The target, a CutC protein (family PF03932) from Bacillales: MSKVEIIVLNEEDAKTAEAYGADRLELVSAMTEGGLTPSYGIIKTVVQSVKIPVMVMVRPHSFSFVYRNDEWVAIREDIKIMKELGAAGIVFGAINNQQKVDFDMLSMVLEEAKGLSVTFHRAIDETNSLEAYQSLCHSSYKVDRILTSGGKPAAHEGLDILKRMIEESQKSANSPTIMPGSGLSANNIEYIHDQLHAAEYHFGSAVRIDGDFSNRINGVEIEKVRKKLVNRY

The starting design, an 87-residue minibinder: GRRKLTKQDKKEYRELFKKIKKLFKPEEEKYGVKLELKEDKKGHFIIIITFKNGSSNMFLVSSLVEEFKDPFEINKFLVTMTVKSLI

The binder's strands lie against target His156, Glu157 and the stretch from Asn187 to Asp194, where Tyr191 offers a broad aromatic surface. Two binder helices also meet target Asn187 and reach Asp210, Gly211, Lys224 and Lys228. All structures and effects on binding described here are computed, not measured. Each mutant is made from and compared with the parent, meaning the best design so far.

## Mutant 1: position 81

True or false: changing methionine 81 to tyrosine would make the mutant outperform the parent in binding the target.

Prediction: False, it would underperform. Binder Met81, in the third helix, rests against target Asp210. The mutant has no reliable modelled pose, so its contacts are unknown. A rigid ring may fit this target loop less easily than flexible methionine does. Met81 stays.

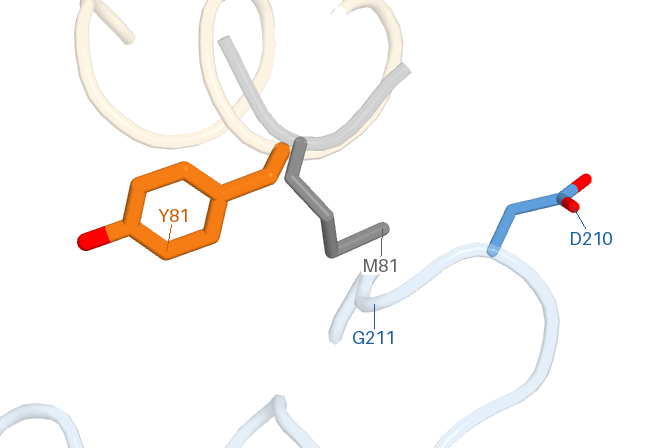
Methionine 81 to tyrosine beside target Asp210 and Gly211, with the old side chain gray, the new one orange and target residues blue. Dashes in these pictures mark polar contacts in a single prediction; only those that persist from model to model count as bonds in the text.

## Mutant 2: position 66

After changing glutamate 66 to lysine, how well does this binder bind?

Prediction: Probably less well than before. Binder Glu66, in the second helix, only grazes target Lys228, and the mutant cannot be placed with confidence. A positive charge near that lysine may be unwelcome, although so faint a contact explains little. The parent is kept.

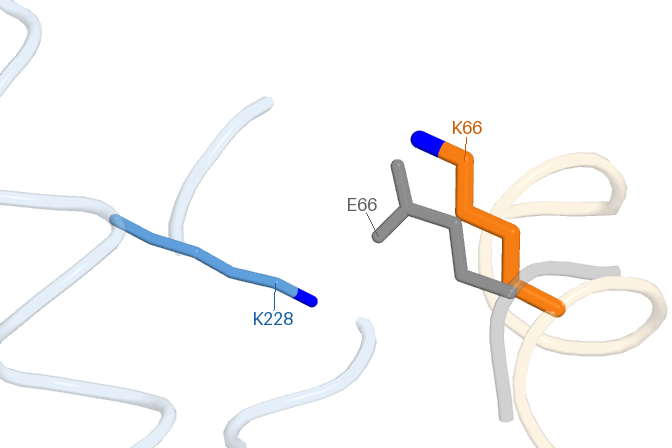
Glutamate 66 to lysine near target Lys228.

## Mutant 3: positions 63, 64, 77 and 84

True or false: relative to the parent, changing serine 63 to glycine, leucine 64 to arginine, phenylalanine 77 to tryptophan and lysine 84 to aspartate would favor binding.

Prediction: False; it would strongly disfavor binding. In the parent's helices, Ser63, Leu64 and Phe77 gather around target Asn187, and Ser63 hydrogen-bonds to target Lys228. Binder Lys84 hydrogen-bonds to target Ser205 and touches Gly211. No dependable pose emerges for the mutant. The edits may disturb the fit around Asn187 or bring negative charge to an acidic target loop, but none can be blamed individually. All are dropped.

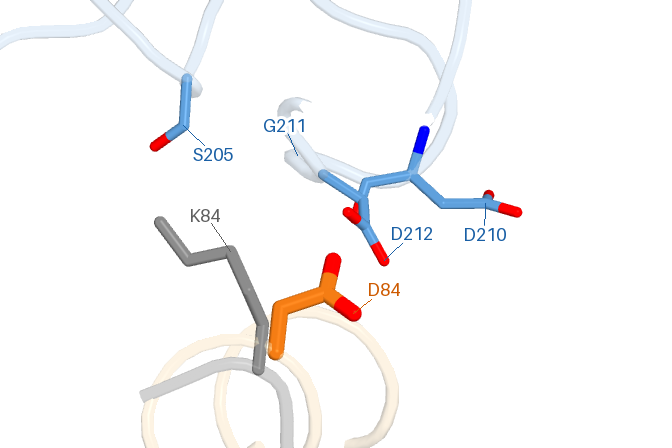
Lysine 84 to aspartate, laid onto the parent's pose, with target Ser205, Asp210, Gly211 and Asp212.

## Mutant 4: positions 46 and 56

Would a mutant changing isoleucine 46 to tyrosine and serine 56 to leucine bind less well than the parent?

Prediction: Yes, far less well. Binder Ile46, on the second strand, leans on target Tyr191. Binder Ser56, on the third, hydrogen-bonds to target His156 and Glu157 through both backbone and side chain. The mutant's placement is uncertain. Leucine lacks serine's hydroxyl, and tyrosine may crowd the target's ring, so either edit could contribute. Neither is kept.

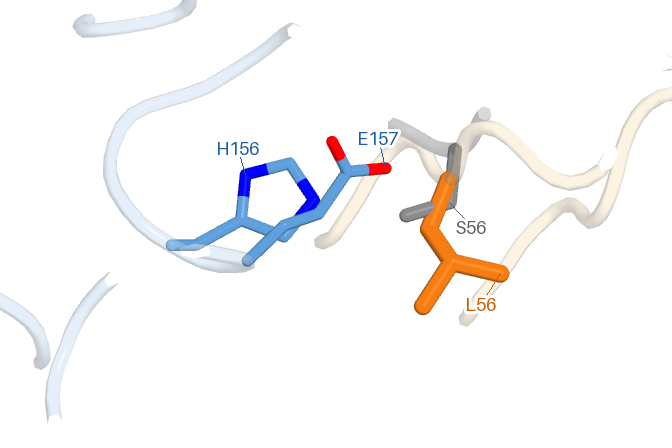
Serine 56 to leucine, laid onto the parent's pose, with target His156 and Glu157.

## Mutant 5: positions 40 and 63

True or false: a mutant changing aspartate 40 to isoleucine and serine 63 to histidine would outperform the parent.

Prediction: False, it would underperform by a wide margin. Binder Asp40, on the first strand, contacts target Tyr191, while binder Ser63 sits against target Asn187 and bonds to Lys228. Histidine may be too large for serine's place, but without a trustworthy pose or separate edits, the cause stays open. The parent stands.

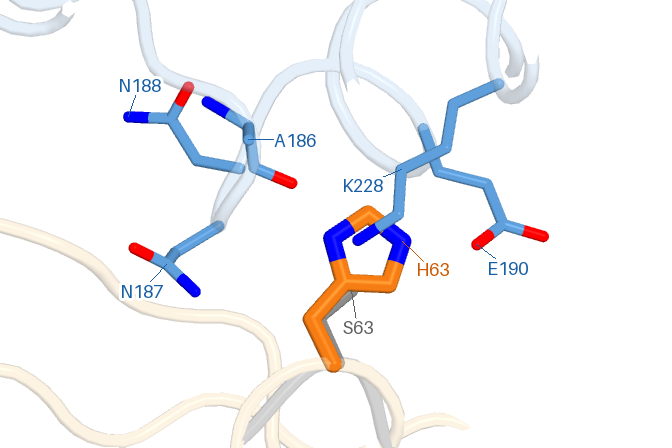
Serine 63 to histidine, laid onto the parent's pose, near target Ala186, Asn187 and Lys228.

## Mutant 6: positions 59 and 67

After changing phenylalanine 59 to tyrosine and glutamate 67 to aspartate, how well does this binder bind?

Prediction: Probably much better than before. Binder residue 59, on the third strand, only brushes target Asn187 with either ring. In the second helix, binder Glu67 hydrogen-bonds to target Asn187 and forms a salt bridge with Lys224, but lies close to the negative charge of target Glu221. Asp67 keeps both bonds, settles against Lys224 and is no longer close to Glu221.

Elsewhere, binder Met81 replaces Lys84 against target Gly211, and binder Arg2 stops resting on target Glu190. The shorter acid plausibly eases repulsion, though the two edits are not tested apart. Both carry forward in the new parent.

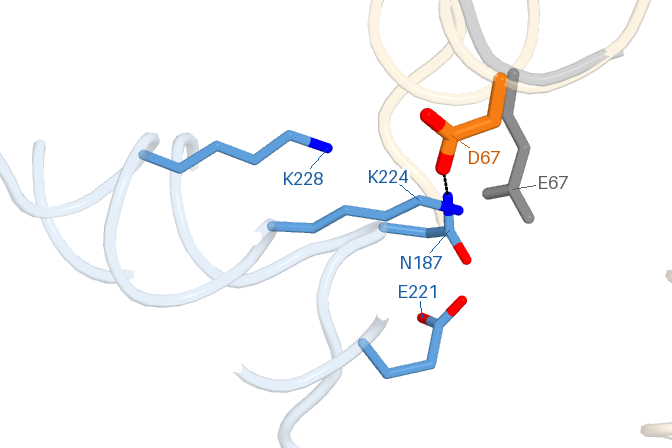
Glutamate 67 to aspartate among target Asn187, Glu221, Lys224 and Lys228.

## Mutant 7: position 56

True or false: relative to the parent, changing serine 56 to arginine would favor binding.

Prediction: False; it would greatly disfavor binding. Arginine might look like a good partner for target Glu157, yet the mutant finds no convincing pose. Binder Ser56 lies close enough for its backbone and hydroxyl to bond to target His156 and Glu157, and a long side chain probably cannot preserve that arrangement. Ser56 stays.

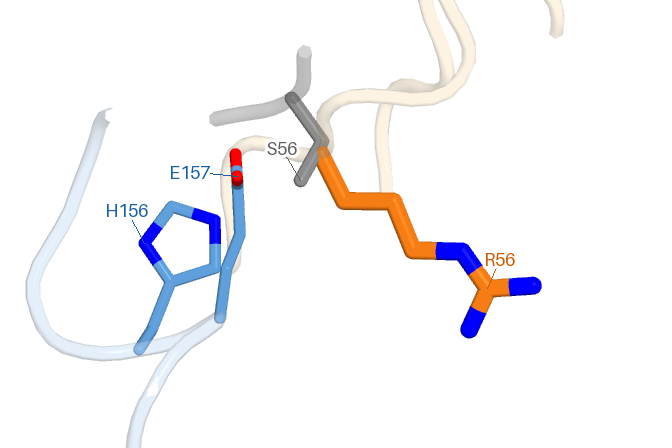
Serine 56 to arginine beside target His156 and Glu157.

## Mutant 8: position 58

Would changing methionine 58 to tyrosine make the mutant bind less well than the parent?

Prediction: Yes, much less well. Binder Met58, on the third strand, nestles among target His156, Asn188, Tyr191 and Ile192, and its backbone hydrogen-bonds to Asn188. The mutant's contacts cannot be assigned reliably. This pocket seems to suit a flexible, nonpolar chain better than a broad ring with a polar tip. The edit is dropped.

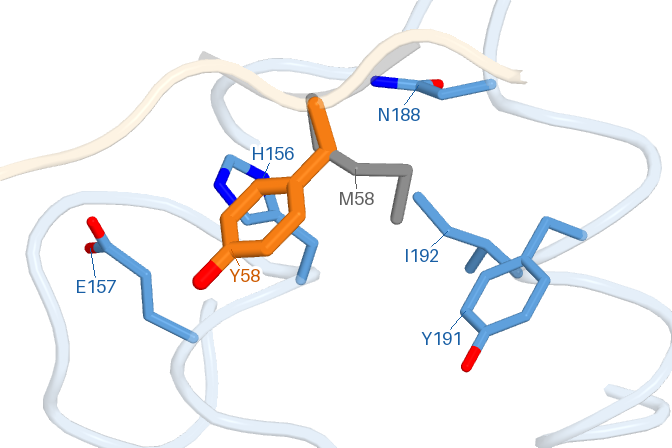
Methionine 58 to tyrosine, laid onto the parent's pose, among target His156, Asn188, Tyr191 and Ile192.

## Mutant 9: position 2

True or false: changing arginine 2 to leucine would make the mutant outperform the parent.

Prediction: True, it would outperform it by a wide margin. In this parent, Arg2 sits in a loop with no lasting hold on the target. Leu2 lies against target Glu190, Tyr191 and Asp194, probably covering the ring and the carbon portions of the two acids.

Farther away, binder Ser63 gains hydrogen bonds to target Asn187 and the backbone of Ala186, and binder Asp67 switches its salt bridge from target Lys224 to Lys228. This mutant becomes the parent.

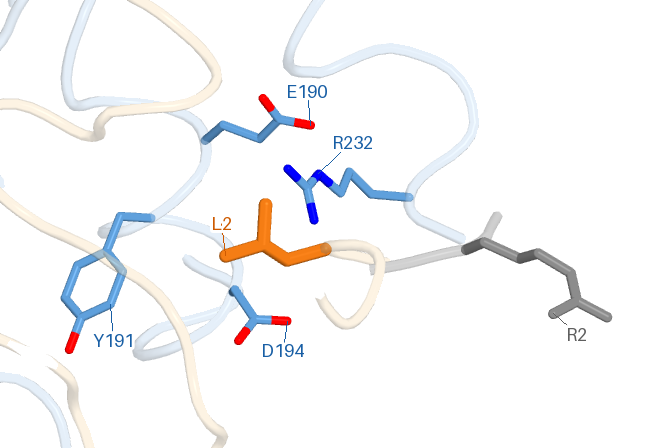
Arginine 2 to leucine, with the old binder laid onto the new pose, near target Glu190, Tyr191 and Asp194.

## Mutant 10: positions 54 and 63

After changing glycine 54 to arginine and serine 63 to tyrosine, how well does this binder bind?

Prediction: Probably far less well than before. Binder Gly54, on the third strand, skims target Glu157, while binder Ser63 now bonds to target Ala186, Asn187 and Lys228. The mutant has no settled pose. Tyrosine is unlikely to reproduce serine's close bonds, though the arginine may also do harm. Neither edit is kept.

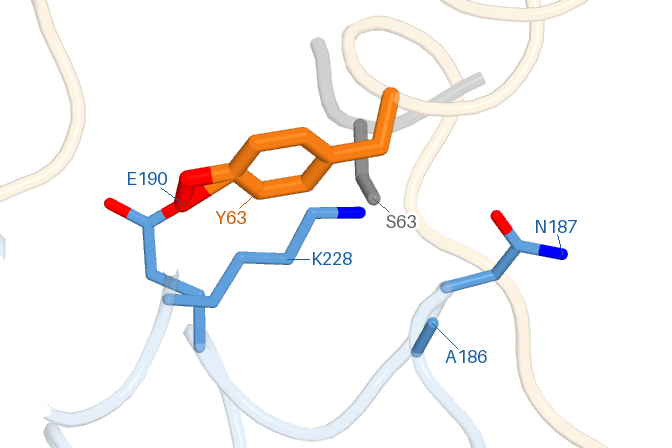
Serine 63 to tyrosine near target Ala186, Asn187, Glu190 and Lys228.

## Mutant 11: positions 46, 56, 60 and 84

True or false: relative to the parent, changing isoleucine 46 to methionine, serine 56 to histidine, leucine 60 to tryptophan and lysine 84 to histidine would favor binding.

Prediction: False; it would sharply disfavor binding. Binder Ile46 and Leu60 both touch target Tyr191, binder Ser56 bonds to target His156 and Glu157, and binder Lys84 now forms a salt bridge with target Asp212. How the mutant would sit is unresolved. Extra bulk at 56 and 60 may push the third strand away, but the four effects cannot be separated. The parent remains.

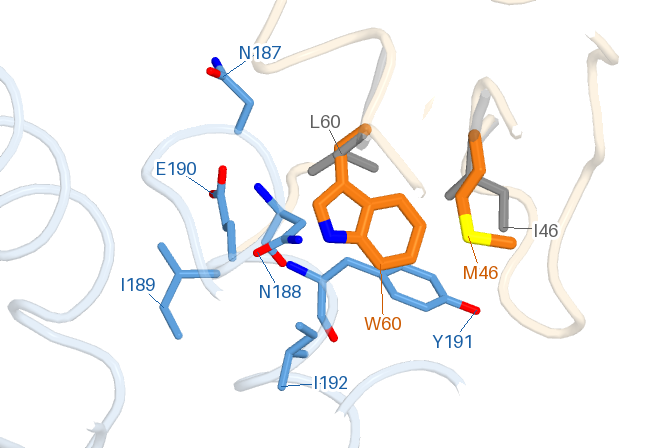
Leucine 60 to tryptophan and isoleucine 46 to methionine, laid onto the parent's pose, along target Asn187 through Ile192.

## Mutant 12: position 2

Would changing leucine 2 to isoleucine make the mutant bind less well than the parent?

Prediction: No, about as well. Binder Ile2 meets target Glu190, Tyr191 and Asp194 just as leucine does, suggesting that either branched, nonpolar shape serves. Binder Asp67 regains its salt bridge with target Lys224, and binder Glu66 is no longer close to target Glu190, without a net benefit. Leu2 stays.

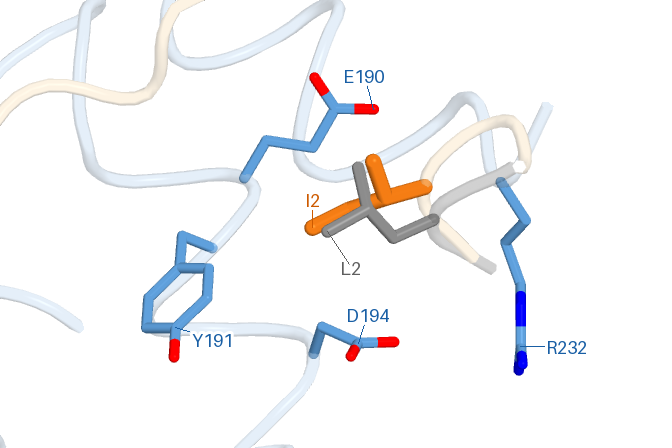
Leucine 2 to isoleucine beside target Glu190, Tyr191 and Asp194.

## Mutant 13: positions 58 and 77

True or false: a mutant changing methionine 58 to glutamate and phenylalanine 77 to isoleucine would outperform the parent.

Prediction: False, it would fall far short. Binder Met58 occupies the pocket by target Tyr191 and Ile192, and binder Phe77 rests on target Asn187. No credible pose is available for comparison. Burying a charge in methionine's place is probably costly, although the edit at 77 may contribute. Both are dropped.

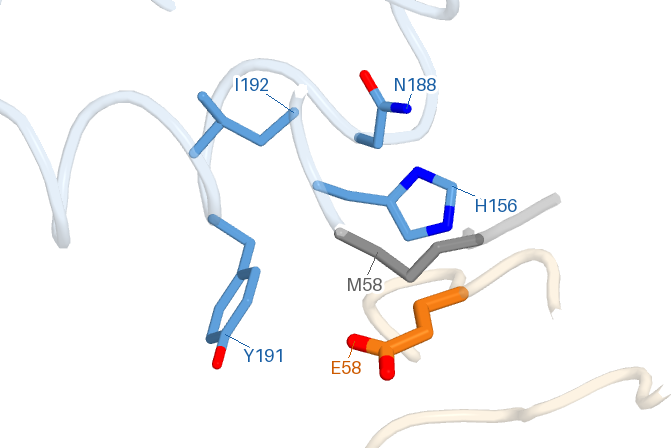
Methionine 58 to glutamate among target His156, Asn188, Tyr191 and Ile192.

## Mutant 14: position 60

After changing leucine 60 to phenylalanine, how well does this binder bind?

Prediction: Probably much less well than before. Binder Leu60 makes a backbone-to-backbone hydrogen bond with target Asn187, and its side chain fits against target Glu190 and Tyr191. The mutant cannot be positioned reliably. Since phenylalanine is also nonpolar, size or shape is the likely problem. Leu60 stays.

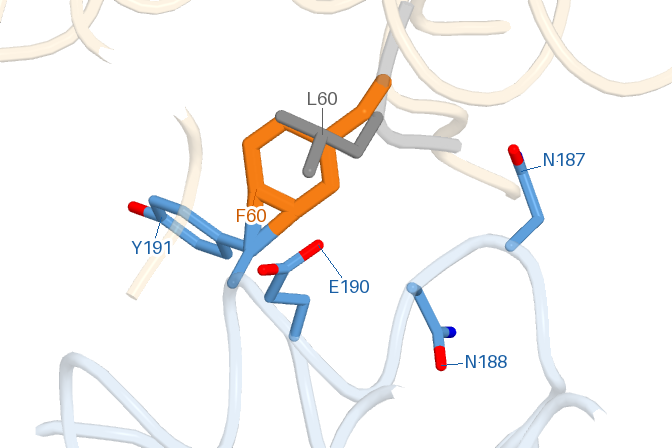
Leucine 60 to phenylalanine near target Asn187, Asn188, Glu190 and Tyr191.

## Mutant 15: position 77

True or false: relative to the parent, changing phenylalanine 77 to histidine would favor binding.

Prediction: True. Binder Phe77, in the third helix, simply lies against target Asn187, whereas His77 hydrogen-bonds to it. A smaller, more polar side chain may be a better neighbor for the target's amide. His77 carries forward in the new parent.

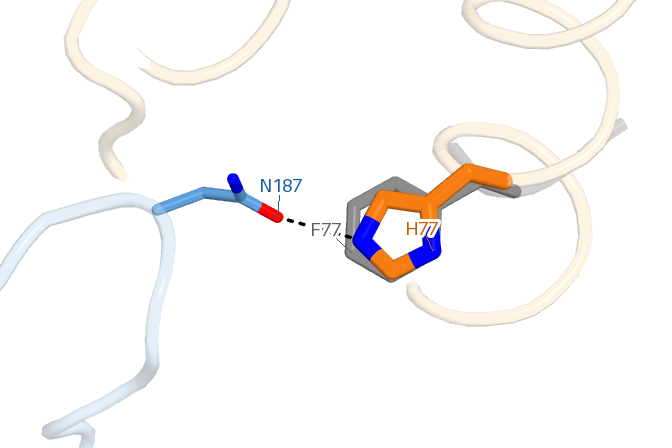
Phenylalanine 77 to histidine beside target Asn187.

## Mutant 16: positions 44, 46, 84 and 87

Would a mutant changing histidine 44 to tyrosine, isoleucine 46 to leucine, lysine 84 to alanine and isoleucine 87 to glutamine bind less well than the parent?

Prediction: No, it would bind better. On the binder's second strand, His44 hardly reaches target Tyr191 and Asp194, whereas Tyr44 sits against Tyr191. Leu46 keeps isoleucine's contact with the same ring. Binder Ala84 gives up the salt bridge with target Asp212 and tucks against Gly211. At the binder's tip, Gln87 grazes target Asp212, where isoleucine has no consistent contact.

Fuller coverage of Tyr191 may help, but no single edit can take the credit. All four carry forward.

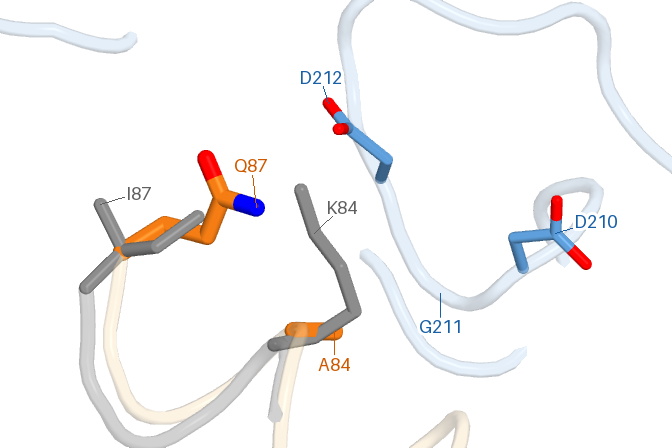
Lysine 84 to alanine and isoleucine 87 to glutamine near target Asp210, Gly211 and Asp212.

## Mutant 17: positions 66 and 77

True or false: a mutant changing glutamate 66 to methionine and histidine 77 to asparagine would outperform the parent.

Prediction: False, the two would tie. Binder Met66 removes a negative charge near target Glu190 and lightly touches that residue and Lys228. Binder Asn77 loses histidine's hydrogen bond and only brushes target Asn187, while binder Ser55 gains contact with target Pro153. Gains and losses may cancel, or each may matter little. The parent is kept.

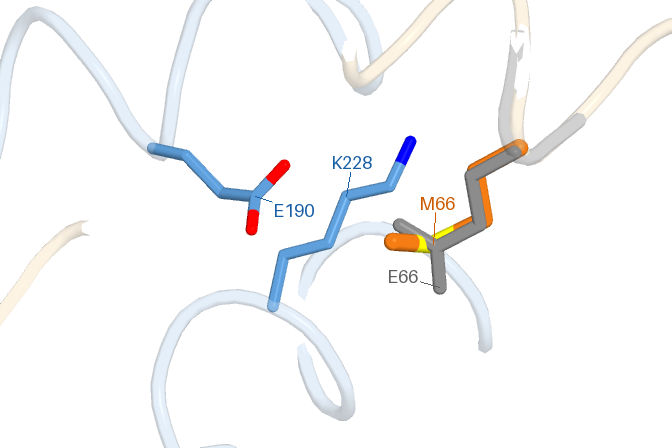
Glutamate 66 to methionine near target Glu190 and Lys228.

## What this target wants

The best design overall is mutant 16: GLRKLTKQDKKEYRELFKKIKKLFKPEEEKYGVKLELKEDKKGYFLIIITFKNGSSNMYLVSSLVEDFKDPFEINKHLVTMTVASLQ

It differs from the start by Leu2, Tyr44, Leu46, Tyr59, Asp67, His77, Ala84 and Gln87. It is predicted to bind far better than the start, with a confidently modelled interface.

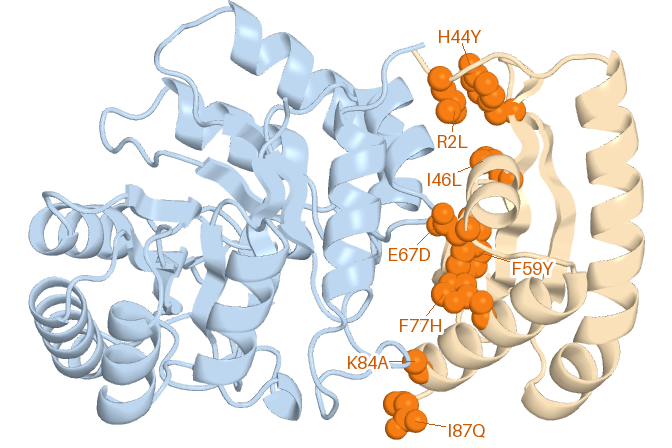
The final complex, with the target pale blue, the binder pale orange and side chains that differ from the start as orange spheres.

The predictions favor close, well-shaped packing around target Tyr191. On the binder, that means leucine or isoleucine at 2, methionine at 58 and leucine at 60, supported by Asp40, Tyr44 and Leu46.

Around target Asn187, they favor compact polar partners: binder Ser63, Asp67 and His77, alongside the backbone bond from Leu60. The short acid at 67 also reaches a target lysine while staying clear of target Glu221. At the edges, they favor keeping binder Ser56 against target His156 and Glu157, and binder Met81 against target Asp210 and Gly211. A salt bridge from binder position 84 appears dispensable.

The predictions disfavor tyrosine at binder positions 58 or 81, phenylalanine at 60, arginine at 56 and lysine at 66. Replacing Ser63 or putting a charge at 58 also looks risky, though that evidence comes only from combined edits.